# A minibinder on the helical face of a tetratricopeptide repeat protein

The binder covers a broad, mostly helical face of a tetratricopeptide repeat-containing protein from *Saccharopolyspora antimicrobica*, where leucines and aromatic rings lie among polar and charged side chains. All structures and changes in binding described here come from computation, not from measurement.

Target sequence: MQLEEVLASQLQTLGPRDPDTLATRHSLIFLRGLTGDADVAITELEELLTERIAVLGPASPVTLTTRHSLAFFRGQTGDVTGAVSELETVLAAQREIRGDRHPDTLATQQDLEYWRDLN

Starting binder, 70 residues: EEEEEEELEALLEAFDDEGSDDPDGPSLGYNFYLIVRHLRKQGNEEAVRLFMRVFRRFLRERRRRRRRRQ

Predicted structure:
């Protein structure tokens, strides 16, 4: 509710492609997917991902965070292969940028193992 | 800022404890952490507070549903 008001204000004052606007949009999509239709969340995250790649590039931390959310909802809807594919993409980028032992890299590997083991 | 980081870590610890048998497990908590971290880096503290409030409510509702299933 109030988060939607923050987004409306950001759209008006910053525009739809501003990093702050996109971050608020990401948080709204995530919450709605948790409490509602995960398939809608996947569609909206795919759109957000396209926007973040265009604005910040494919290896930006926020772009990778978008892929994490996409992987989560794909796994929740039964597309475990899609979830694994997204996390493999994230992991490869994190290893190149931050190395194998960075906390974010380790967390992505844990997520990847979780989805692989669930099946 | 440091106090908010500690609050986030405490919420994630509480989440991990409750989520050990839950299919939403560590993947859900980590996604929440990344979103909050990004919002903080952009200085959007009102969005952080709102997001954290919703997450706490989600954890309470999830805990209630787990008790009913048991």
């Amino acid at each position: 509710m109030q988060l939607e008001e923050v987004l409306a204000s950001q759209l008006q004052t910053l525009g739809p492609r501003d990093p702050d606007t996109l971050a608020t949009r990401h948080s709204l999509i995530f919450l709605r997917g948790l409490t509602g239709d995960a398939d809608v969340a996947i569609t909206e995250l795919e759109e957000l991902l396209t926007e973040r790649i265009a604005v910040l590039g494919p290896a930006s931390p926020v772009t990778l965070t978008t892929r994490h959310s996409l992987a989560f909802f794909r796994g929740q809807t039964g597309d475990v292969t899609g979830a694994v594919s997204e996390l493999e993409t994230v992991l490869a980028a994190q290893r190149e940028i931050r190395g194998d032992r960075h906390p974010d890299t380790l967390a992505t590997q844990q997520d990847l193992e979780y989805w692989r083991d669930l099946n | 800022e440091e106090e908010e980081e500690e609050e986030l870590e405490a919420l994630l610890e509480a989440f991990d404890d409750e989520g050990s048998d839950d299919p939403d497990g560590p993947s859900l908590g980590y996604n929440f952490y990344l979103i909050v971290r990004h919002l903080r880096k952009q200085g959007n503290e009102e969005a952080v507070r709102l997001f954290m409030r919703v997450f706490r409510r989600f954890l309470r509702e999830r805990r209630r549903r787990r008790r009913r299933r048991q």

The binder meets this face with its second helix, the loops on either side and its third helix. Each trial mutates the running best, initially the starting binder. Mutated positions always belong to the binder.

## Around the target's Phe30 and Leu31

Trial 1 puts tryptophan in place of Phe51 and is predicted to diminish binding. The phenylalanine, on the third helix, rests against the target's Ser27, Phe30 and Leu31. The variant cannot be placed reliably, so crowding by the larger ring is only a guess.

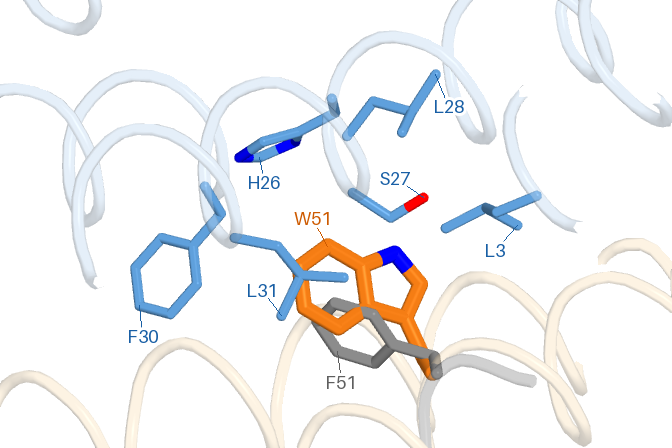
Tryptophan in place of Phe51, overlaid on the earlier pose near target Ser27, Phe30 and Leu31, with the old side chain gray, the new orange and target residues blue. The close-ups each come from a single predicted structure, whose polar contacts are dashed; the text follows the consensus of the predictions, so the two can differ.

Trial 2 combines aspartate in place of Pro26 with arginine in place of Leu28, and is predicted to diminish binding. The loop proline lies against target Tyr114, and the second-helix leucine against target Phe30, Leu34 and Phe72. No dependable pose emerges, but either charge could spoil a nonpolar contact.

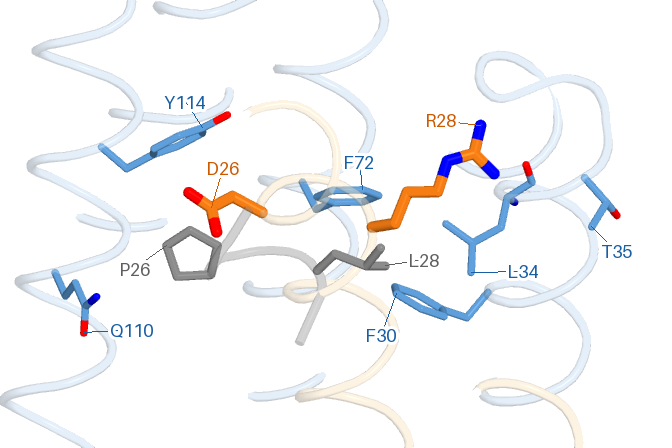
Aspartate at 26 and arginine at 28, overlaid on the earlier pose near target Phe30, Leu34, Phe72 and Tyr114.

In trial 3, glutamate in place of Leu28 and valine in place of Phe58 are together predicted to diminish binding. Again the pose is uncertain. The third-helix phenylalanine only grazes target Leu34, whereas the leucine sits in a hydrophobic cluster where charge is probably costly.

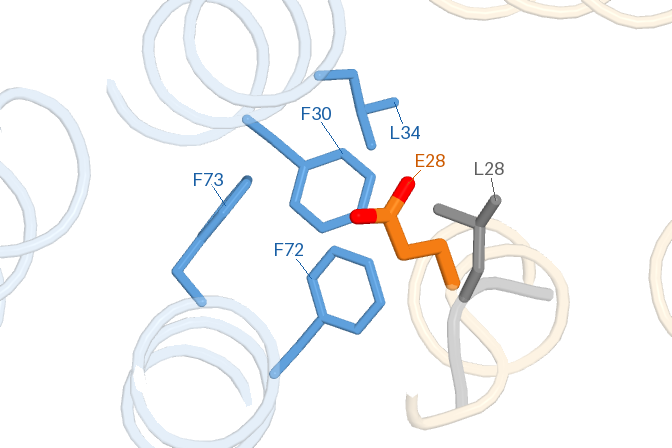
Glutamate in place of Leu28, overlaid on the earlier pose near target Phe30, Leu34 and Phe72.

Isoleucine in place of Val54, trial 4, is predicted to diminish binding. The valine touches target Leu31 from the third helix. With no trustworthy pose for the variant, the cost of so conservative a mutation goes unexplained.

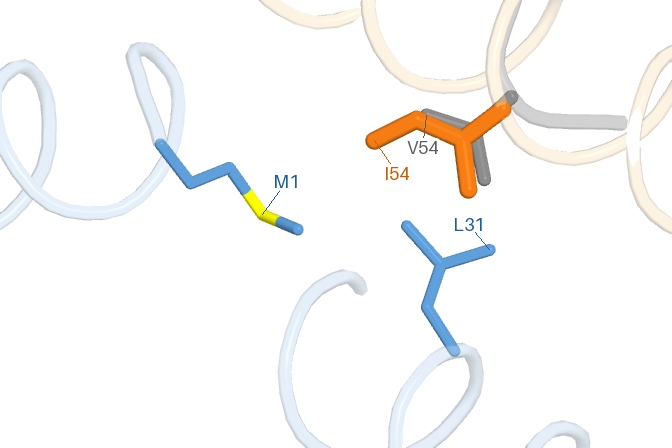
Isoleucine in place of Val54, near target Met1 and Leu31.

## The second helix and its neighbors

Trial 5, aspartate in place of His38, is predicted to boost binding. The histidine touches target Val62. Aspartate keeps that contact and adds a salt bridge to target Arg52, so charge pairing is the likely benefit. This becomes the running best.

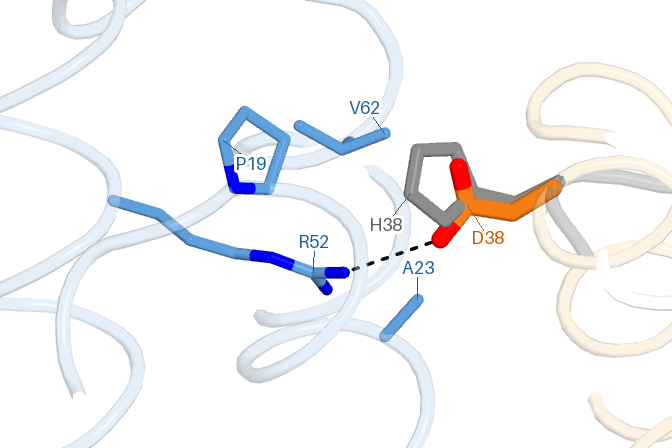
Aspartate in place of His38, near target Arg52 and Val62.

For trial 6, histidine in place of both Pro26 and Asn31 is predicted to diminish binding. His26 trades target Tyr114 for hydrogen bonds to target Gln110 and Asp111. On the second helix, His31 keeps asparagine's hydrogen bond to the target's Ser69 side chain but loses the one to its backbone. Either exchange could be responsible.

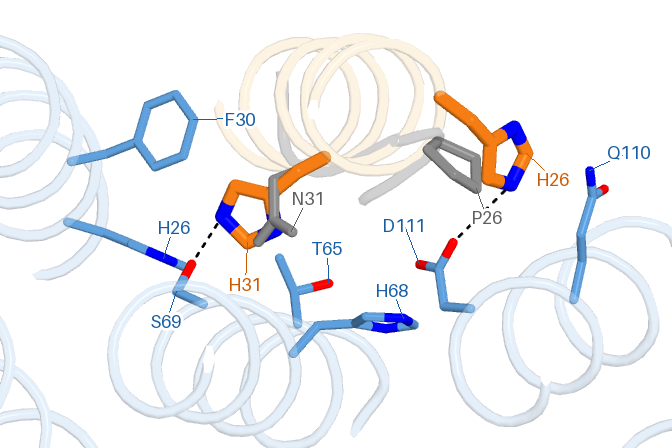
Histidines at 26 and 31, near target His68, Ser69, Gln110 and Asp111.

Trial 7 pairs lysine in place of Leu50 with histidine in place of Phe58, leaving predicted binding about the same. On the third helix, lysine gives up leucine's contact with target Gln2 and hydrogen-bonds to the backbone of target Met1. Histidine exchanges target Leu34 for Leu31 and Thr35, bonding to the Leu31 backbone. Gains and losses may cancel, and neither mutation is kept.

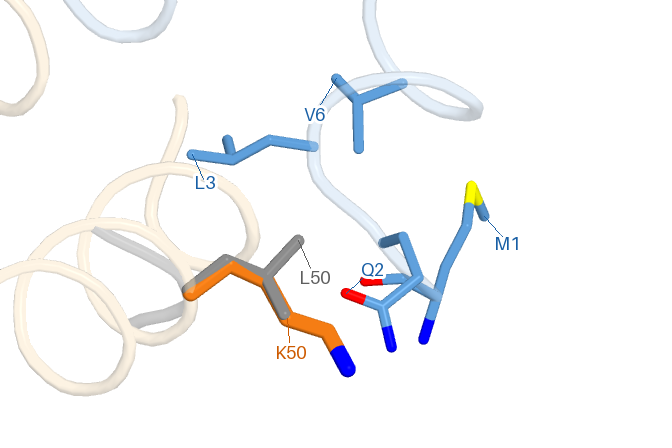
Lysine in place of Leu50, near target Met1, Gln2 and Leu3.

With glutamine in place of Asp24 and asparagine in place of Tyr30, trial 8 shows little predicted change in binding. Loop position 24 loses its hydrogen bond to target Gln76. Second-helix position 30 leaves target His68 and Asp104 but hydrogen-bonds to target Gln110, Asp111 and the Ala107 backbone, perhaps compensating. The running best stands.

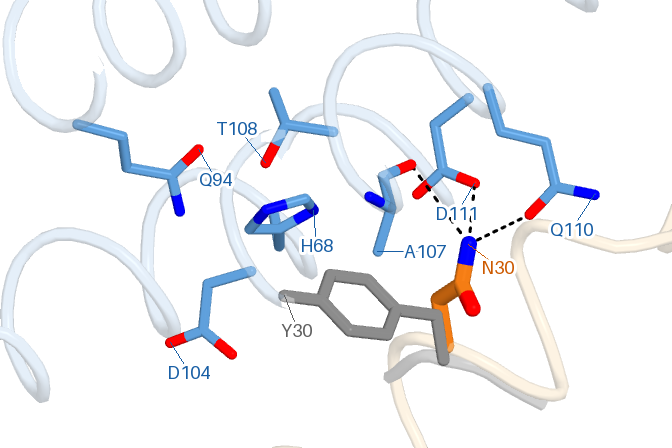
Asparagine in place of Tyr30, near target His68, Asp104, Ala107, Gln110 and Asp111.

## The third helix and the central contacts

Trial 9 uses valine in place of Phe58 alone and is predicted to boost binding. Valine keeps the contact with target Leu34 and adds target Thr35, while binder Phe55 reaches target Leu31. The smaller side chain may let the helix settle better. It joins the running best, and in hindsight points to glutamate as the problem in trial 3.

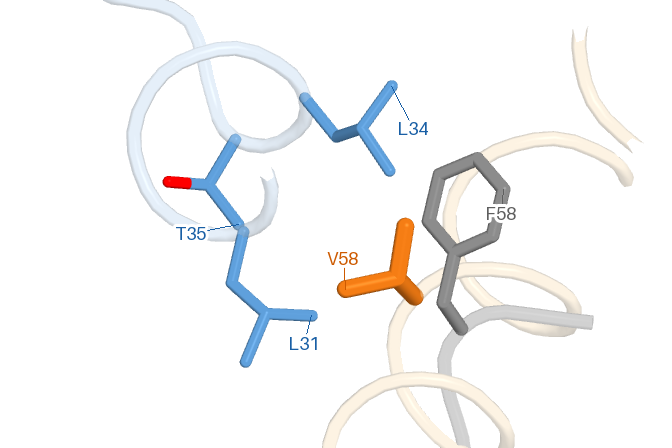
Valine in place of Phe58, near target Leu31, Leu34 and Thr35.

Arginine in place of Gln42, trial 10, leaves predicted binding essentially unchanged. At the end of the second helix, both side chains touch target Pro19 and Asp20, and arginine adds a salt bridge to Asp20. Competition from water may offset that gain. Glutamine stays.

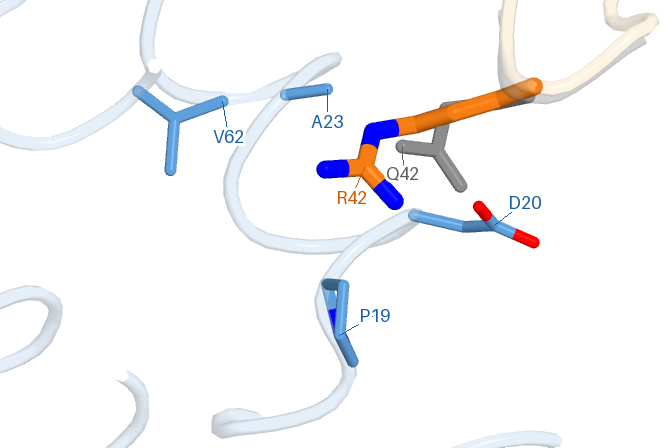
Arginine in place of Gln42, near target Pro19 and Asp20.

Trial 11 couples tyrosine in place of Asn31 with arginine in place of Gln42, and is predicted to diminish binding. Tyrosine reaches target Phe72 and hydrogen-bonds to target Asp111, but forfeits asparagine's bonds to target Ser69. Arginine, here without its salt bridge, made little difference alone, so suspicion falls on the bulky ring.

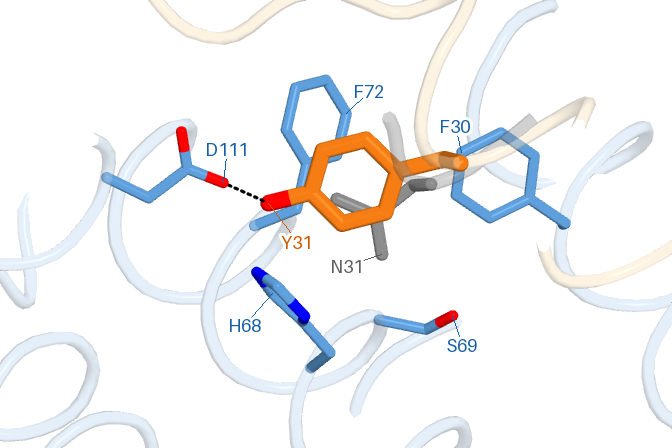
Tyrosine in place of Asn31, near target Phe30, Ser69, Phe72 and Asp111.

In trial 12, valine in place of Phe32 and leucine in place of Arg65 hardly alter predicted binding. Second-helix position 32 goes from brushing target Phe30 to resting against it, while third-helix position 65 loses a marginal contact with target Leu34. Neither original residue seems essential here, and neither mutation is kept.

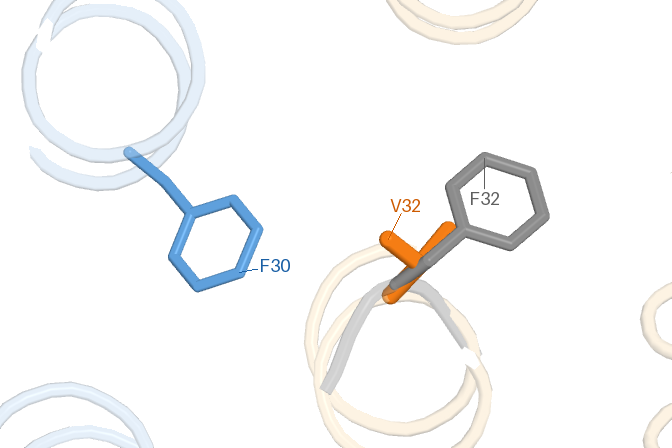
Valine in place of Phe32, beside target Phe30.

## The loops and the rim

Methionine in place of Asn44 and glutamine in place of Glu61, trial 13, are predicted to boost binding. The loop asparagine only skims target Val6, Gln10 and Thr24, whereas methionine lies against target Asp20 and Ala23, and nearby binder Gln42 gains a hydrogen bond to Asp20. Third-helix position 61 still scarcely reaches target Thr35. Better loop packing is plausible, though neither mutation is tested alone. Both enter the running best.

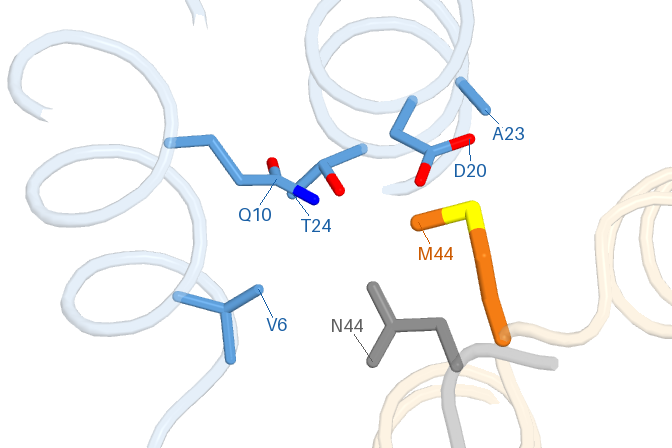
Methionine in place of Asn44, near target Asp20, Ala23 and Thr24.

Trial 14, threonine in place of Pro23 with leucine in place of Ala47, is predicted to diminish binding. Loop position 23 loses its backbone hydrogen bond to target Tyr114, as binder Asp22 gains one. Leucine extends from the third helix to target Leu3 and Thr24, but binder Arg53 loses its bond to the target's Met1 backbone. The added bulk or the altered loop may shift the fit.

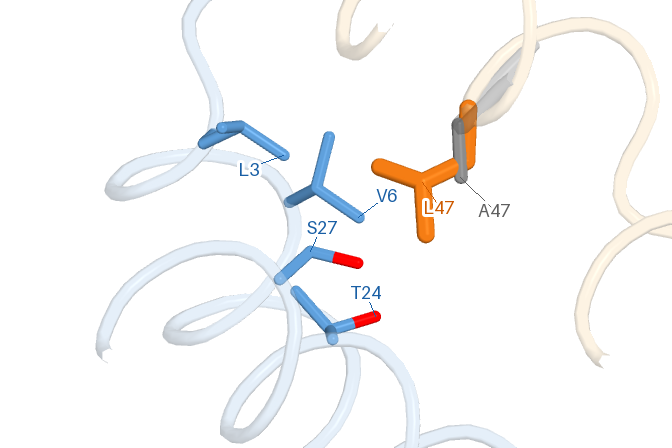
Leucine in place of Ala47, near target Leu3 and Thr24.

Predicted binding holds roughly steady in trial 15, with isoleucine in place of Arg62. The third-helix arginine touches target Leu34 and hydrogen-bonds to its backbone, while isoleucine hardly reaches it. That bond apparently contributes little, but arginine stays.

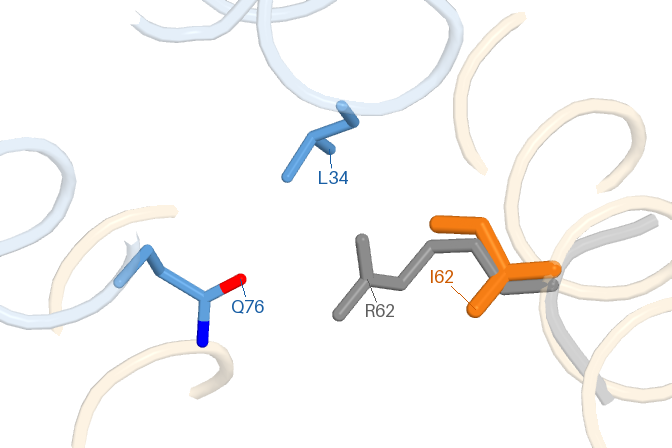
Isoleucine in place of Arg62, near target Leu34 and Gln76.

Trial 16 brings glutamine in place of Val54 and alanine in place of Phe55, and is predicted to boost binding. Glutamine leaves target Leu31 for Gln2 and Leu3, hydrogen-bonding to the target's Leu3 backbone and Glu4. Alanine surrenders most of phenylalanine's contact with target Phe30, Leu31 and Leu34, while binder Phe15 now meets Leu34. Unlike the isoleucine of trial 4, glutamine offers reach and a polar tip, which may suit the target's N-terminus. The credit cannot be divided, and both mutations are carried forward.

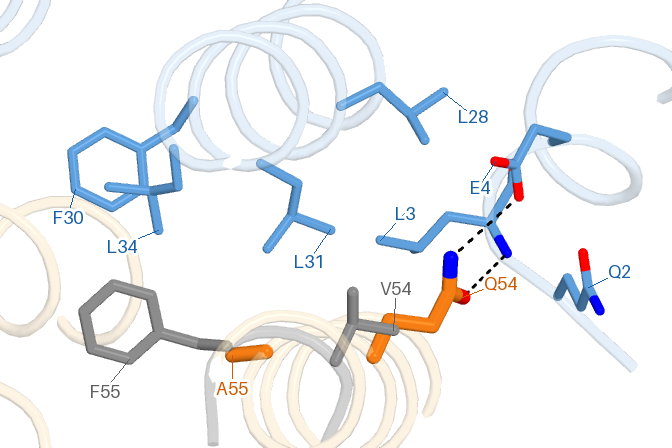
Glutamine at 54 and alanine at 55, near target Leu3, Glu4, Phe30, Leu31 and Leu34.

Arginine in place of Pro26, trial 17, is predicted to diminish binding. The proline now nestles among target Phe72, Asp111, Tyr114 and Trp115. Arginine abandons these for a hydrogen bond to target Gln110, and binder Asp22 loses hold of Tyr114. A compact ring seems to suit this aromatic patch better than a long, charged chain.

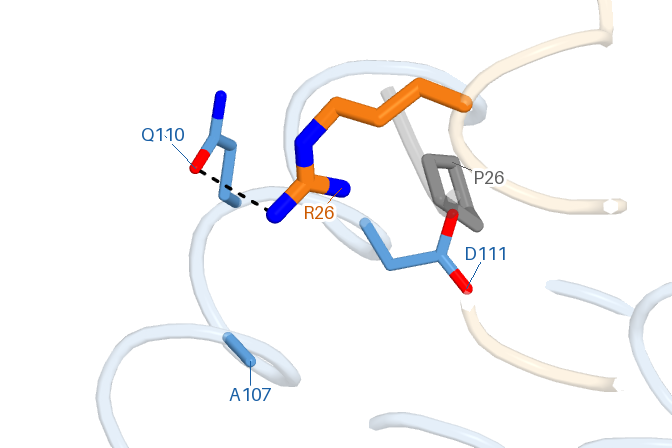
Arginine in place of Pro26, with the old binder overlaid on the new pose, near target Gln110 and Asp111.

Trial 18, tyrosine in place of Met44 with arginine in place of Leu50, is predicted to diminish binding sharply. Tyrosine leaves target Asp20 and Ala23 for Val6. Arginine drops target Gln2 and bonds to the Met1 backbone, much as lysine did in trial 7. That resemblance casts suspicion on tyrosine without isolating it.

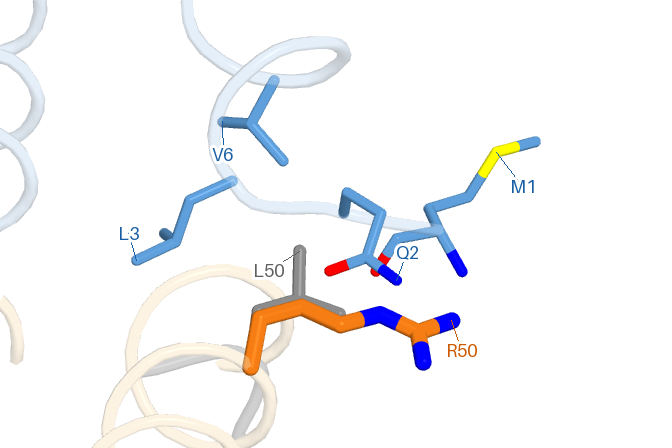
Arginine in place of Leu50, near target Met1, Gln2 and Leu3.

In trial 19, arginine in place of both Pro26 and Gln42 is predicted to diminish binding. Arg26 forms a salt bridge with target Asp111 but leaves the aromatic patch. Arg42 swaps hydrogen bonds to the target's Pro19 backbone and Asp20 for a salt bridge to Asp20. Given trials 10 and 17, losing proline is the likelier cause.

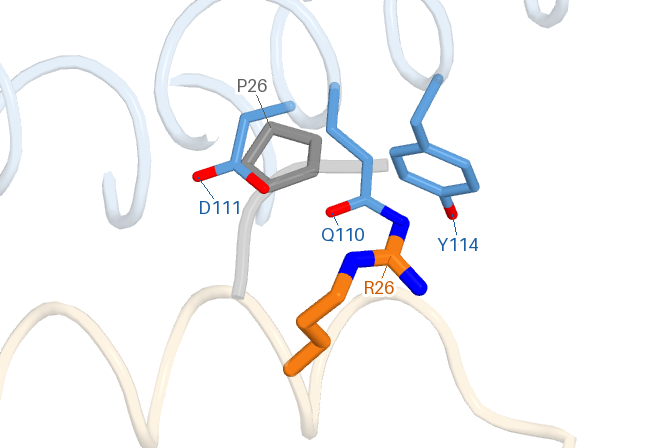
Arginine in place of Pro26, with the old binder overlaid on the new pose, near target Asp111 and Tyr114.

## The whole interface

The best design comes from trial 16 and carries Asp38, Met44, Gln54, Ala55, Val58 and Gln61. It is predicted to bind far better than the start, with a confidently modelled interface.

Final binder: EEEEEEELEALLEAFDDEGSDDPDGPSLGYNFYLIVRDLRKQGMEEAVRLFMRQARRVLRQRRRRRRRRQ

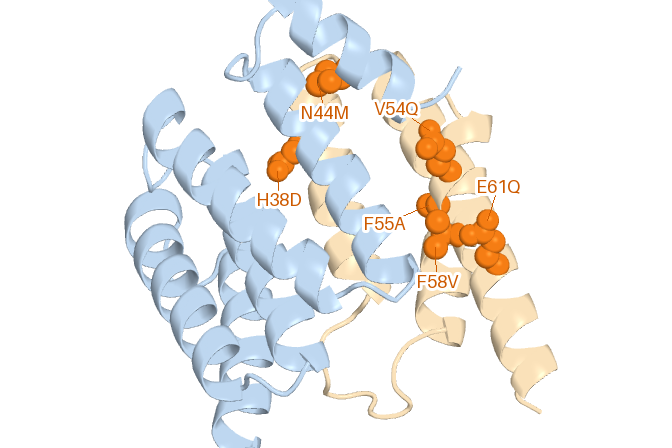
The final complex, with the target pale blue, the binder pale orange and side chains that differ from the start as orange spheres.

The predictions favor a nonpolar center, with binder Leu28 against target Leu34 and Phe72, Phe51 against target Phe30 and Leu31, and a compact valine at 58. They also favor binder Pro26 among the target's aromatic rings and a small amide at 31, although Asn31 no longer bonds to target Ser69 in the final model.

Toward the rim, they favor aspartate at binder position 38, which ends up hydrogen-bonded to target Thr65 rather than paired with Arg52. Methionine at 44 and glutamine at 54 are favored alongside their companion mutations, glutamine at 61 and alanine at 55.

The models argue against charge at binder positions 26 and 28, rings at 31, tryptophan at 51, isoleucine at 54, and tyrosine at 44 combined with arginine at 50. On this surface, new polar bonds are not expected to make up for displacing a well-seated side chain such as Pro26.